# Reading an antibody interface on a DUF2007 domain

The surface this antibody covers is mostly helix, with a short strand and a loop alongside. Acidic and basic side chains are scattered across it, interrupted by small hydrophobic patches. It belongs to a DUF2007 domain-containing protein from Gammaproteobacteria, and the binder is an Fv, a pair of heavy and light variable domains.

Target sequence: MYKTITATYTDKFALENVADELVNKDIPRENFFIDEKTSQVKVMMPESAESEIIDILNRHGPTEVH

Starting Fv: VH: QVQLVESGGGVVQPGRSLRLSCAASGFTISDYRMHWVRQAPGKGLEWVAVIRHFGDEKSYIESVKGRFTISRDNSKNTLYLQMNSLRVEDTAVYYCALIGIYGKYKLSNWGQGTLVTVSS VL: DVVMTQSPLSLAVTLGQPASISCRSTQSLTLGNLLFFFNWFQQRPGQSPRRLIYKASNRASGVPDRFSGSESGTDFTLKISRVEAEDVGLYYCMQFLRYPATFGQGTKVEIK

Predicted structure:
């Protein structure tokens, strides 16, 4: 079962750093989407990977995660 | 006024070691991915290594793995490249560089370079 | 590894005429909507490289508007609308989405 988590950032450098970590951790690029206009990252993952993805997103200081 | 200044280059024999330094001013290097890029005389640019913003996550080109170590010292705002077991093919000008997809800094995102010559 | 292939490798241009340099990537370099991990760099004779274009199409600060970048899929183009004497040098494309990061071979621009 897949879930989608959205994180919002206020700093474009944080957004770049999240993107770099997702790529470096080999998260499939079809499973995440970076929206520069809204400063958001959306990640689709199976429930078993949820805690890993949340940890990645939180390391970069999001203003919201939902 | 972002500035990167490399030092530590010189002439050494094969098998020896050198440590390159890159002193940064105008920004905090620990907030960014920092790169080493080299250019052999008369040749193109070759990416060597990166140290990532988060933790000490690092990547290298294959030809230097196990021989080169990228590192940083946050208290000195300085990037390093420890080069062990140097080979003639490591001869190049070595640049430190701030590379990213956003245009925060107007002036040099690259240092002036430091020459490493490996010869008998 | 992602391979970046530049064309041409050498370009002789009459002063005031346009120049065009191509760079092709073996893999997609975008994340999300047009977030390209792709830059163009210029290296004038005897100088360090400097950034010309970031995110495939955005001019870096202080770069004249005669320089422009564009993309189509995995094909990237740098254009100089009117070559000036100070534009002589080497031009490199670079990807840094997948590591090892990679440069194109470089393109030497000369005035003929």
């Amino acid at each position: 079962m897949y879930k989608t988590i959205t994180a919002t950032y206020t700093d474009k450098f944080a957004l770049e750093n999240v993107a770099d970590e997702l790529v470096n951790k080999d998260i499939p690029r079809e499973n995440f989407f970076i929206d520069e206009k809204t400063s958001q990252v959306k990640v689709m993952m199976p429930e078993s990977a949820e805690s890993e993805i949340i940890d990645i997103l939180n390391r970069h200081g999001p203003t919201e995660v939902h | 006024q972002v500035q990167l200044v490399e030092s530590g280059g010189g002439v050494v024999q094969p098998g020896r070691s050198l440590r390159l330094s890159c002193a940064a001013s105008g920004f905090t290097i620990s907030d960014y991915r920092m790169h080493w890029v080299r250019q052999a005389p008369g040749k193109g640019l070759e990416w060597v290594a990166v140290i990532r913003h988060f933790g000490d996550e690092k990547s290298y080109i294959e030809s230097v793995k196990g021989r080169f170590t990228i590192s940083r010292d946050n208290s000195k705002n300085t990037l390093y490249l420890q080069m062990n077991s140097l080979r003639v093919e490591d001869t190049a000008v070595y640049y430190c560089a701030l590379i990213g997809i956003y245009g925060k800094y107007k002036l040099s995102n690259w240092g002036q370079g430091t020459l490493v010559t490996v010869s008998s | 590894d992602v391979v970046m292939t530049q064309s041409p490798l050498s370009l002789a241009v009459t002063l005031g005429q346009p120049a065009s340099i191509s760079c092709r990537s073996t893999q997609s370099l975008t994340l999300g909507n047009l977030l390209f991990f792709f830059n163009w760099f210029q290296q004038r004779p005897g100088q360090s490289p400097r950034r010309l274009i970031y995110k495939a199409s955005n001019r870096a600060s202080g770069v004249p508007d005669r320089f422009s970048g564009s993309e189509s899929g995995t094909d990237f183009t740098l254009k100089i609308s009117r070559v000036e004497a100070e534009d002589v040098g080497l031009y490199y494309c670079m990807q840094f989405l997948r590591y090892p990061a990679t440069f194109g071979q470089g393109t030497k621009v000369e005035i003929k």

Heavy and light chain residues carry the prefixes H: and L:, while target residues have none. Numbering runs sequentially along each chain. All structures and binding outcomes here are computer predictions, not measurements. Each mutant is compared with the baseline, the best design up to that point.

## H:I101F/H:K104E/L:G32N

What comes of changing CDR-H3 and CDR-L1 together?

Prediction: Computed binding goes up, and this mutant becomes the baseline.

H:F101 keeps the isoleucine's packing and backbone hydrogen bond with E16. H:K104 only grazed F13, and the glutamate finds no lasting partner. The clearest change is at L:32, where glycine skimmed F33 and I34 but asparagine packs on F33 and hydrogen-bonds to the F32 backbone. Elsewhere, the H:D31 backbone gains a hydrogen bond to N17, while H:E57 loses one to N24. The mutations share the credit.

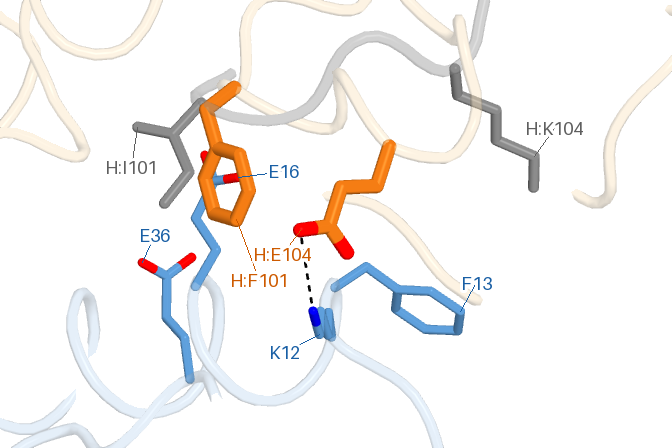
H:I101F and H:K104E near K12, F13, E16 and E36, with old side chains gray, new ones orange and target residues blue. Here and below, any dashes link polar atoms that lie close in one sampled model; the text counts only contacts that most of the models share.

## H:F54M

Can methionine stand in for a CDR-H2 phenylalanine?

Prediction: Predicted binding is much weaker.

H:F54 rests against R59, and with methionine the complex has no reliable placement. A flat ring probably suits an arginine neighbor better than a flexible chain does.

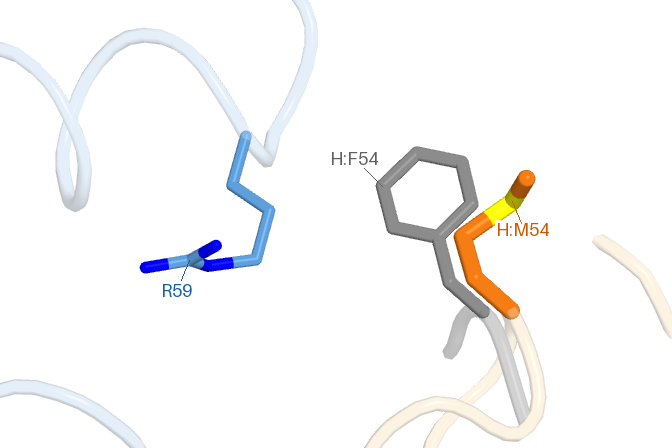
H:F54M beside R59, overlaid on the baseline pose.

## H:F101M/H:Y105K/L:F36L

What if three aromatics become methionine, lysine and leucine?

Prediction: The combination is computed to be strongly unfavorable.

In the baseline, H:F101 lies against E16, H:Y105 against F13, and L:F36 across E16, A19, I34 and E36. The mutant has no dependable pose. Losing so much ring surface is a plausible cause, though no single mutation can be blamed.

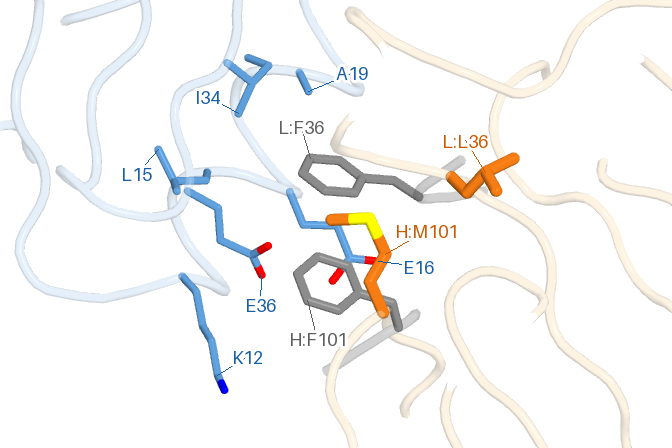
H:F101M and L:F36L around K12, L15, E16, A19, I34 and E36.

## H:R52S/L:S28N/L:L29A

How does a serine in CDR-H2 fare alongside two CDR-L1 mutations?

Prediction: Computed binding drops sharply.

H:R52 forms a salt bridge with D20, which serine cannot reproduce. The L:S28 backbone hydrogen-bonds to R29, and L:L29 brushes the same residue. The mutant's pose is too uncertain to read, so the missing charge is only a suspect.

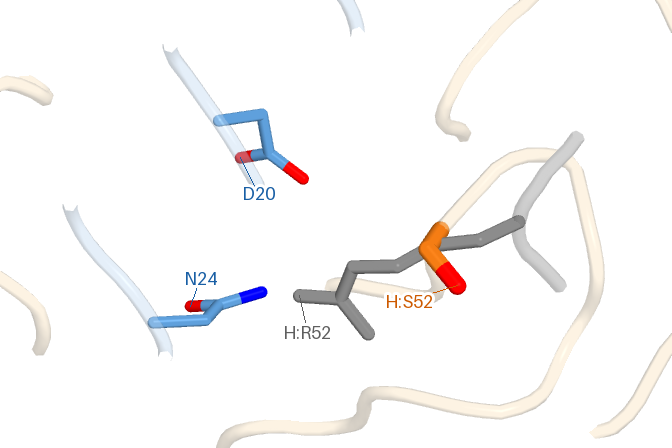
H:R52S near D20 and N24.

## H:R52K/H:Y105W/L:F96L/L:Y99L

What about lysine at H:52, with three aromatics replaced as well?

Prediction: This mutant is predicted to bind far more weakly.

Again, no trustworthy pose emerges. Lysine keeps the charge facing D20 but lacks arginine's flat, forked tip. Tryptophan enlarges the ring on F13, and the leucines replace CDR-L3 rings that lightly touch E16 and D20. Any of these could be responsible.

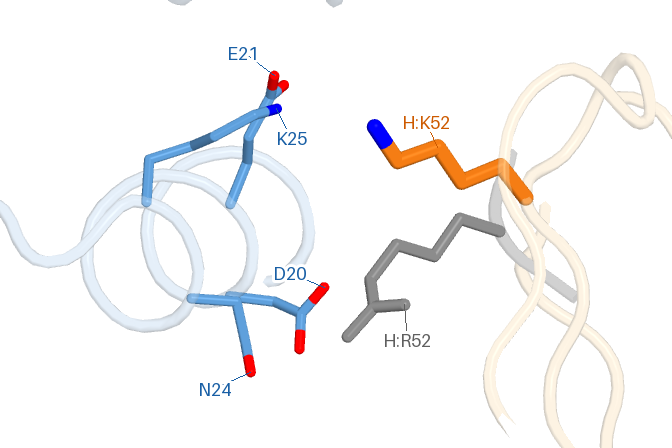
H:R52K near D20, E21, N24 and K25, overlaid on the baseline pose.

## L:F37Y

What does one added hydroxyl do in CDR-L1?

Prediction: Computed binding goes down steeply.

L:F37 fits against E16, A19 and D20, whereas the tyrosine mutant cannot be placed with confidence. The site may be too snug for an extra atom, especially one that needs a hydrogen-bond partner.

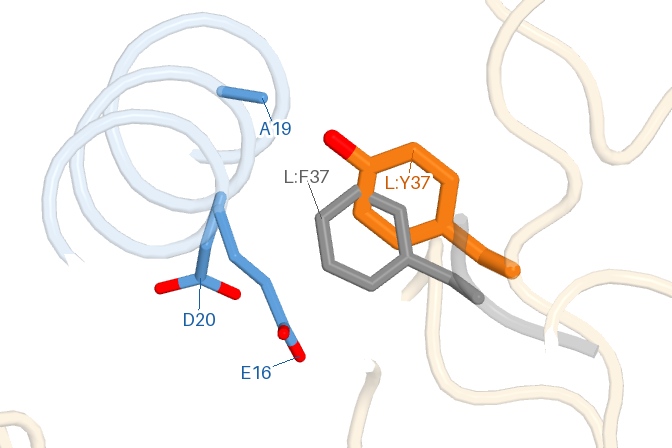
L:F37Y beside E16, A19 and D20, overlaid on the baseline pose.

## H:H53P

How does proline behave in CDR-H2?

Prediction: Predicted binding is stronger, so the proline stays.

The histidine leaned on the target's H60, while proline sits against N17. Farther away, L:R98 comes to pack on V23. Proline restricts the backbone and may steady the loop in a useful shape.

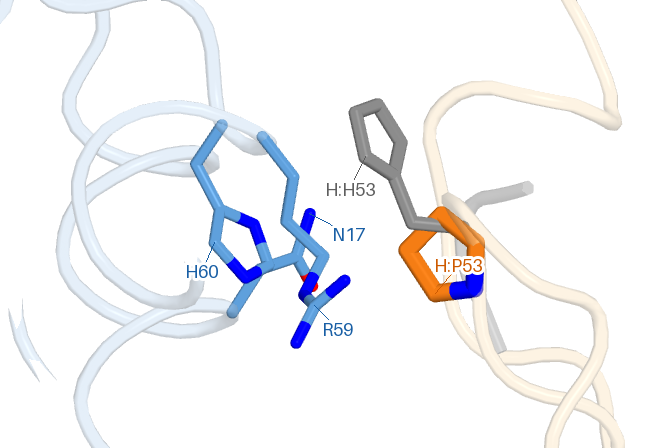
H:H53P with N17, R59 and H60.

## H:F54Y

What does an added hydroxyl do next to that proline?

Prediction: The mutation is computed to be favorable and joins the baseline.

Phenylalanine packed on R59 and H60. Tyrosine keeps H60, trades R59 for D20 and E21, and hydrogen-bonds to D20. H:E57 regains its bond to N24, though L:R98 leaves V23. Together with the methionine result, this suggests that H:54 prefers a ring, ideally one that can donate a hydrogen bond.

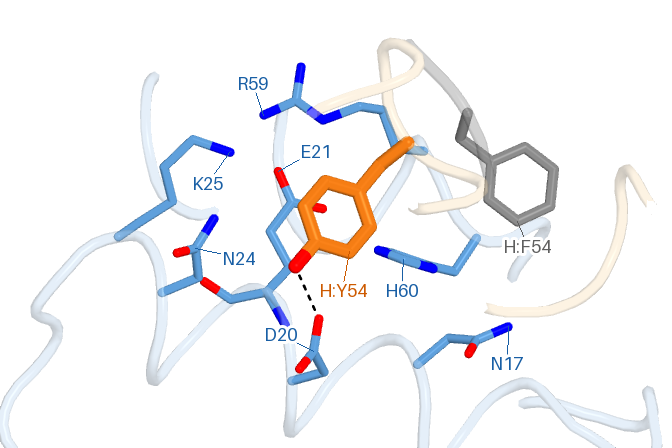
H:F54Y among N17, D20, E21, N24, K25, R59 and H60.

## L:Y99H

Can histidine take the place of a CDR-L3 tyrosine?

Prediction: Predicted binding becomes far weaker.

The tyrosine only brushes D20, and histidine makes no persistent contact. H:D31 loses F13 and L:S28 loses its backbone bond to R29, while H:L107 picks up F13. The local contact hardly explains so large an effect; the tyrosine may help hold neighboring loops in place.

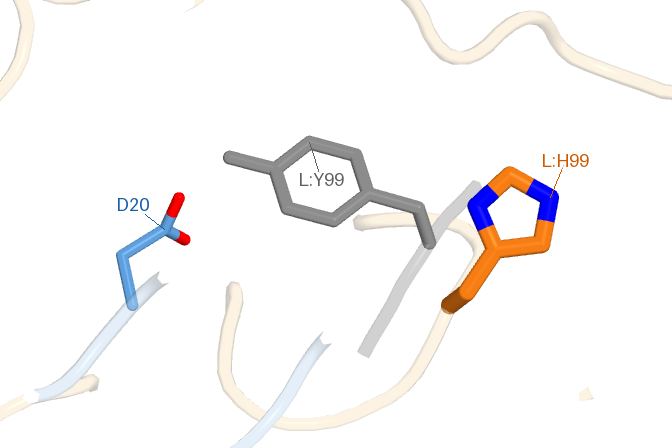
L:Y99H near D20.

## H:Y32G/H:Y105A/L:K55R/L:Y99H

What happens when three more mutations accompany that histidine?

Prediction: Computed binding falls a long way.

The model cannot settle on a pose. Glycine removes the H:Y32 ring from F13, alanine trims an H:Y105 that no longer holds a steady contact, and arginine replaces the lysine paired with E36. Since L:Y99H is already costly alone, we learn little about the others.

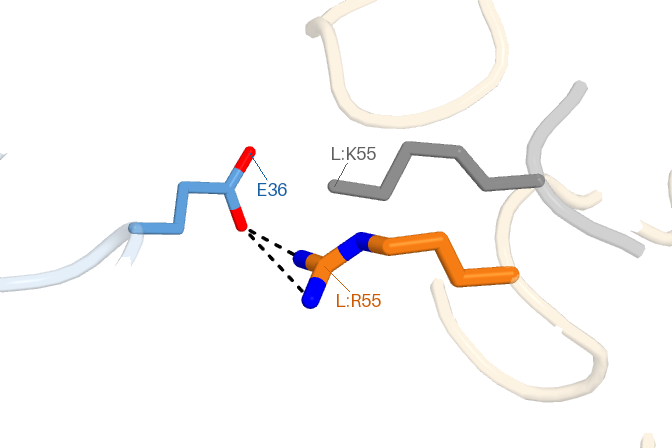
L:K55R beside E36.

## H:G100V/L:T30A/L:L35N/L:R98F

How do mutations spread over CDR-H3, CDR-L1 and CDR-L3 play out?

Prediction: Computed binding rises, giving a new baseline.

L:R98 sat near the like-charged R29. Phenylalanine removes that repulsion and packs on V23 and R29, a likely though unisolated source of the gain. The other sites change little: H:100 still grazes E16, L:30 keeps its backbone bond to R29, and L:35 has no stable contact. Meanwhile H:E104 gains a salt bridge with K12 and L:L97 reaches R29, while L:F37 lets go of D20.

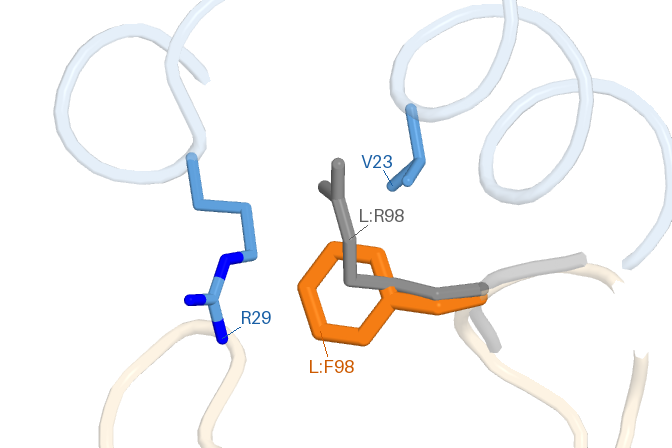
L:R98F with V23 and R29.

## L:S28D/L:L31K/L:N32F

What if CDR-L1 takes on two charges and a ring?

Prediction: These mutations are computed to be highly unfavorable.

Aspartate merely skims R29, losing serine's backbone bond. Lysine abandons the leucine's packing on R29 and F32, perhaps repelled by the arginine. L:N32 hydrogen-bonded to the backbone of F32 and I34 and packed on F33; its replacement turns to R29 and E30. L:L34 gains R29, but L:A30 and L:L97 lose their contacts with it. The loop appears to have lost its grip on the strand.

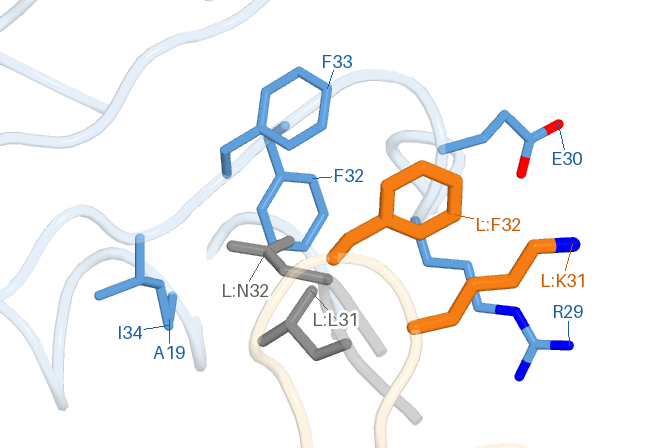
L:N32F and L:L31K around the target's A19, R29, E30, F32, F33 and I34.

## H:E57D/H:Y102L/H:E104D/L:F98R

How do shorter acids fare with a CDR-H3 leucine and the return of L:R98?

Prediction: Predicted binding weakens greatly.

H:57 exchanges its K25 salt bridge for a hydrogen bond to N24, and H:104 loses its bridge to K12. Aspartate may simply be too short. Leucine at H:102 keeps E16 but shifts from K12 and F13 to L15 and E36. L:R98 only grazes V23 and D26, and L:F37 slips off E16 and A19. These losses cannot be weighed separately.

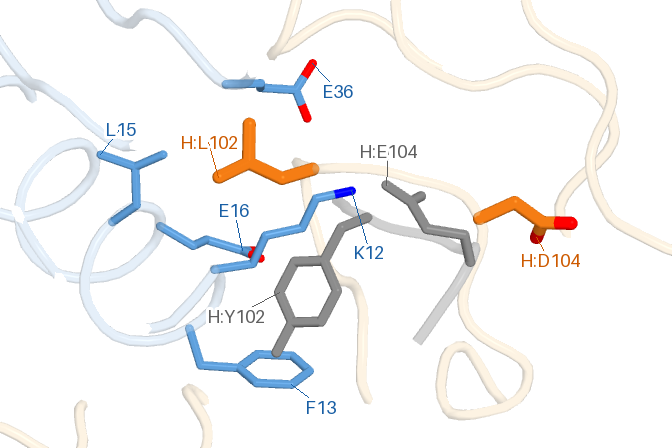
H:Y102L and H:E104D near K12, F13, L15, E16 and E36.

## L:F37W

How does tryptophan fit at L:37?

Prediction: Computed binding goes down.

The larger ring keeps A19 but moves from E16 to V23. L:F98 loses V23 and R29, possibly crowded out, and H:V100 takes up F13 as H:D31 leaves it. Like the tyrosine result, this points to a site sized for phenylalanine.

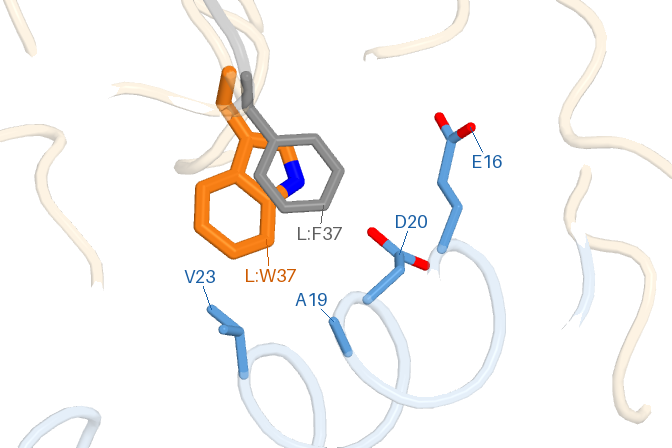
L:F37W with E16, A19, D20 and V23.

## H:R33G/H:F101L/H:Y102F

What follows from a CDR-H1 glycine and two smaller CDR-H3 side chains?

Prediction: Predicted binding is very much weaker.

No credible pose remains. H:R33 packs on and forms salt bridges with E16 and D20, so its removal is the leading suspect. However, H:F101 on E16 and H:Y102 on K12, F13 and E16 change at the same time.

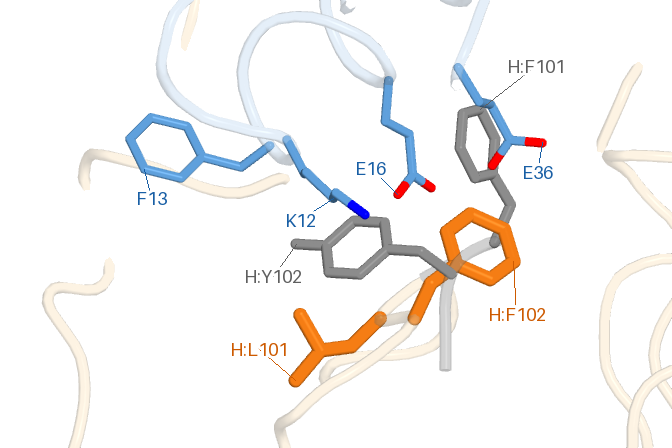
H:Y102F and H:F101L near K12, F13, E16 and E36, overlaid on the baseline pose.

## The final design

The best design carries H:H53P/H:F54Y/H:G100V/H:I101F/H:K104E and L:T30A/L:G32N/L:L35N/L:R98F. Its predicted binding is far stronger than that of the starting Fv, and its interface is modelled with confidence.

Final Fv: VH: QVQLVESGGGVVQPGRSLRLSCAASGFTISDYRMHWVRQAPGKGLEWVAVIRPYGDEKSYIESVKGRFTISRDNSKNTLYLQMNSLRVEDTAVYYCALIVFYGEYKLSNWGQGTLVTVSS VL: DVVMTQSPLSLAVTLGQPASISCRSTQSLALNNLNFFFNWFQQRPGQSPRRLIYKASNRASGVPDRFSGSESGTDFTLKISRVEAEDVGLYYCMQFLFYPATFGQGTKVEIK

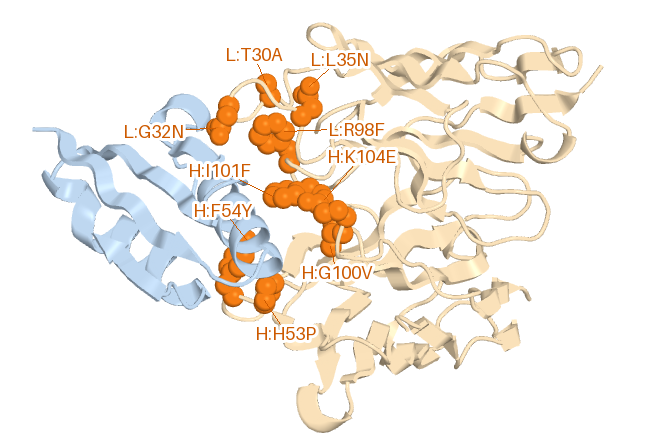
The final complex, with the target pale blue, the binder pale orange and side chains that differ from the start as orange spheres.

## What this target wants

The predictions favor positive charge at the acidic center, with H:R33 and H:R52 meeting E16 and D20, and L:K55 meeting E36 nearby. Glutamates at H:57 and H:104 reach the flanking K25 and K12. These preferences rest on contacts and combined mutations.

Rings supply much of the packing: H:Y32 and H:Y102 on F13, H:F101 on E16, and L:F36 on I34. Single mutations support tyrosine at H:54, proline at H:53, phenylalanine at L:37 and tyrosine at L:99. Around V23 and R29, the favored side chains are hydrophobic, as in L:L31, L:L97 and L:F98, while L:N32 offers an amide to the strand's backbone.

The computed results argue against enlarging L:37, putting methionine at H:54 or histidine at L:99. More tentatively, they discourage removing the central arginines, shortening the glutamates or placing positive charge beside R29.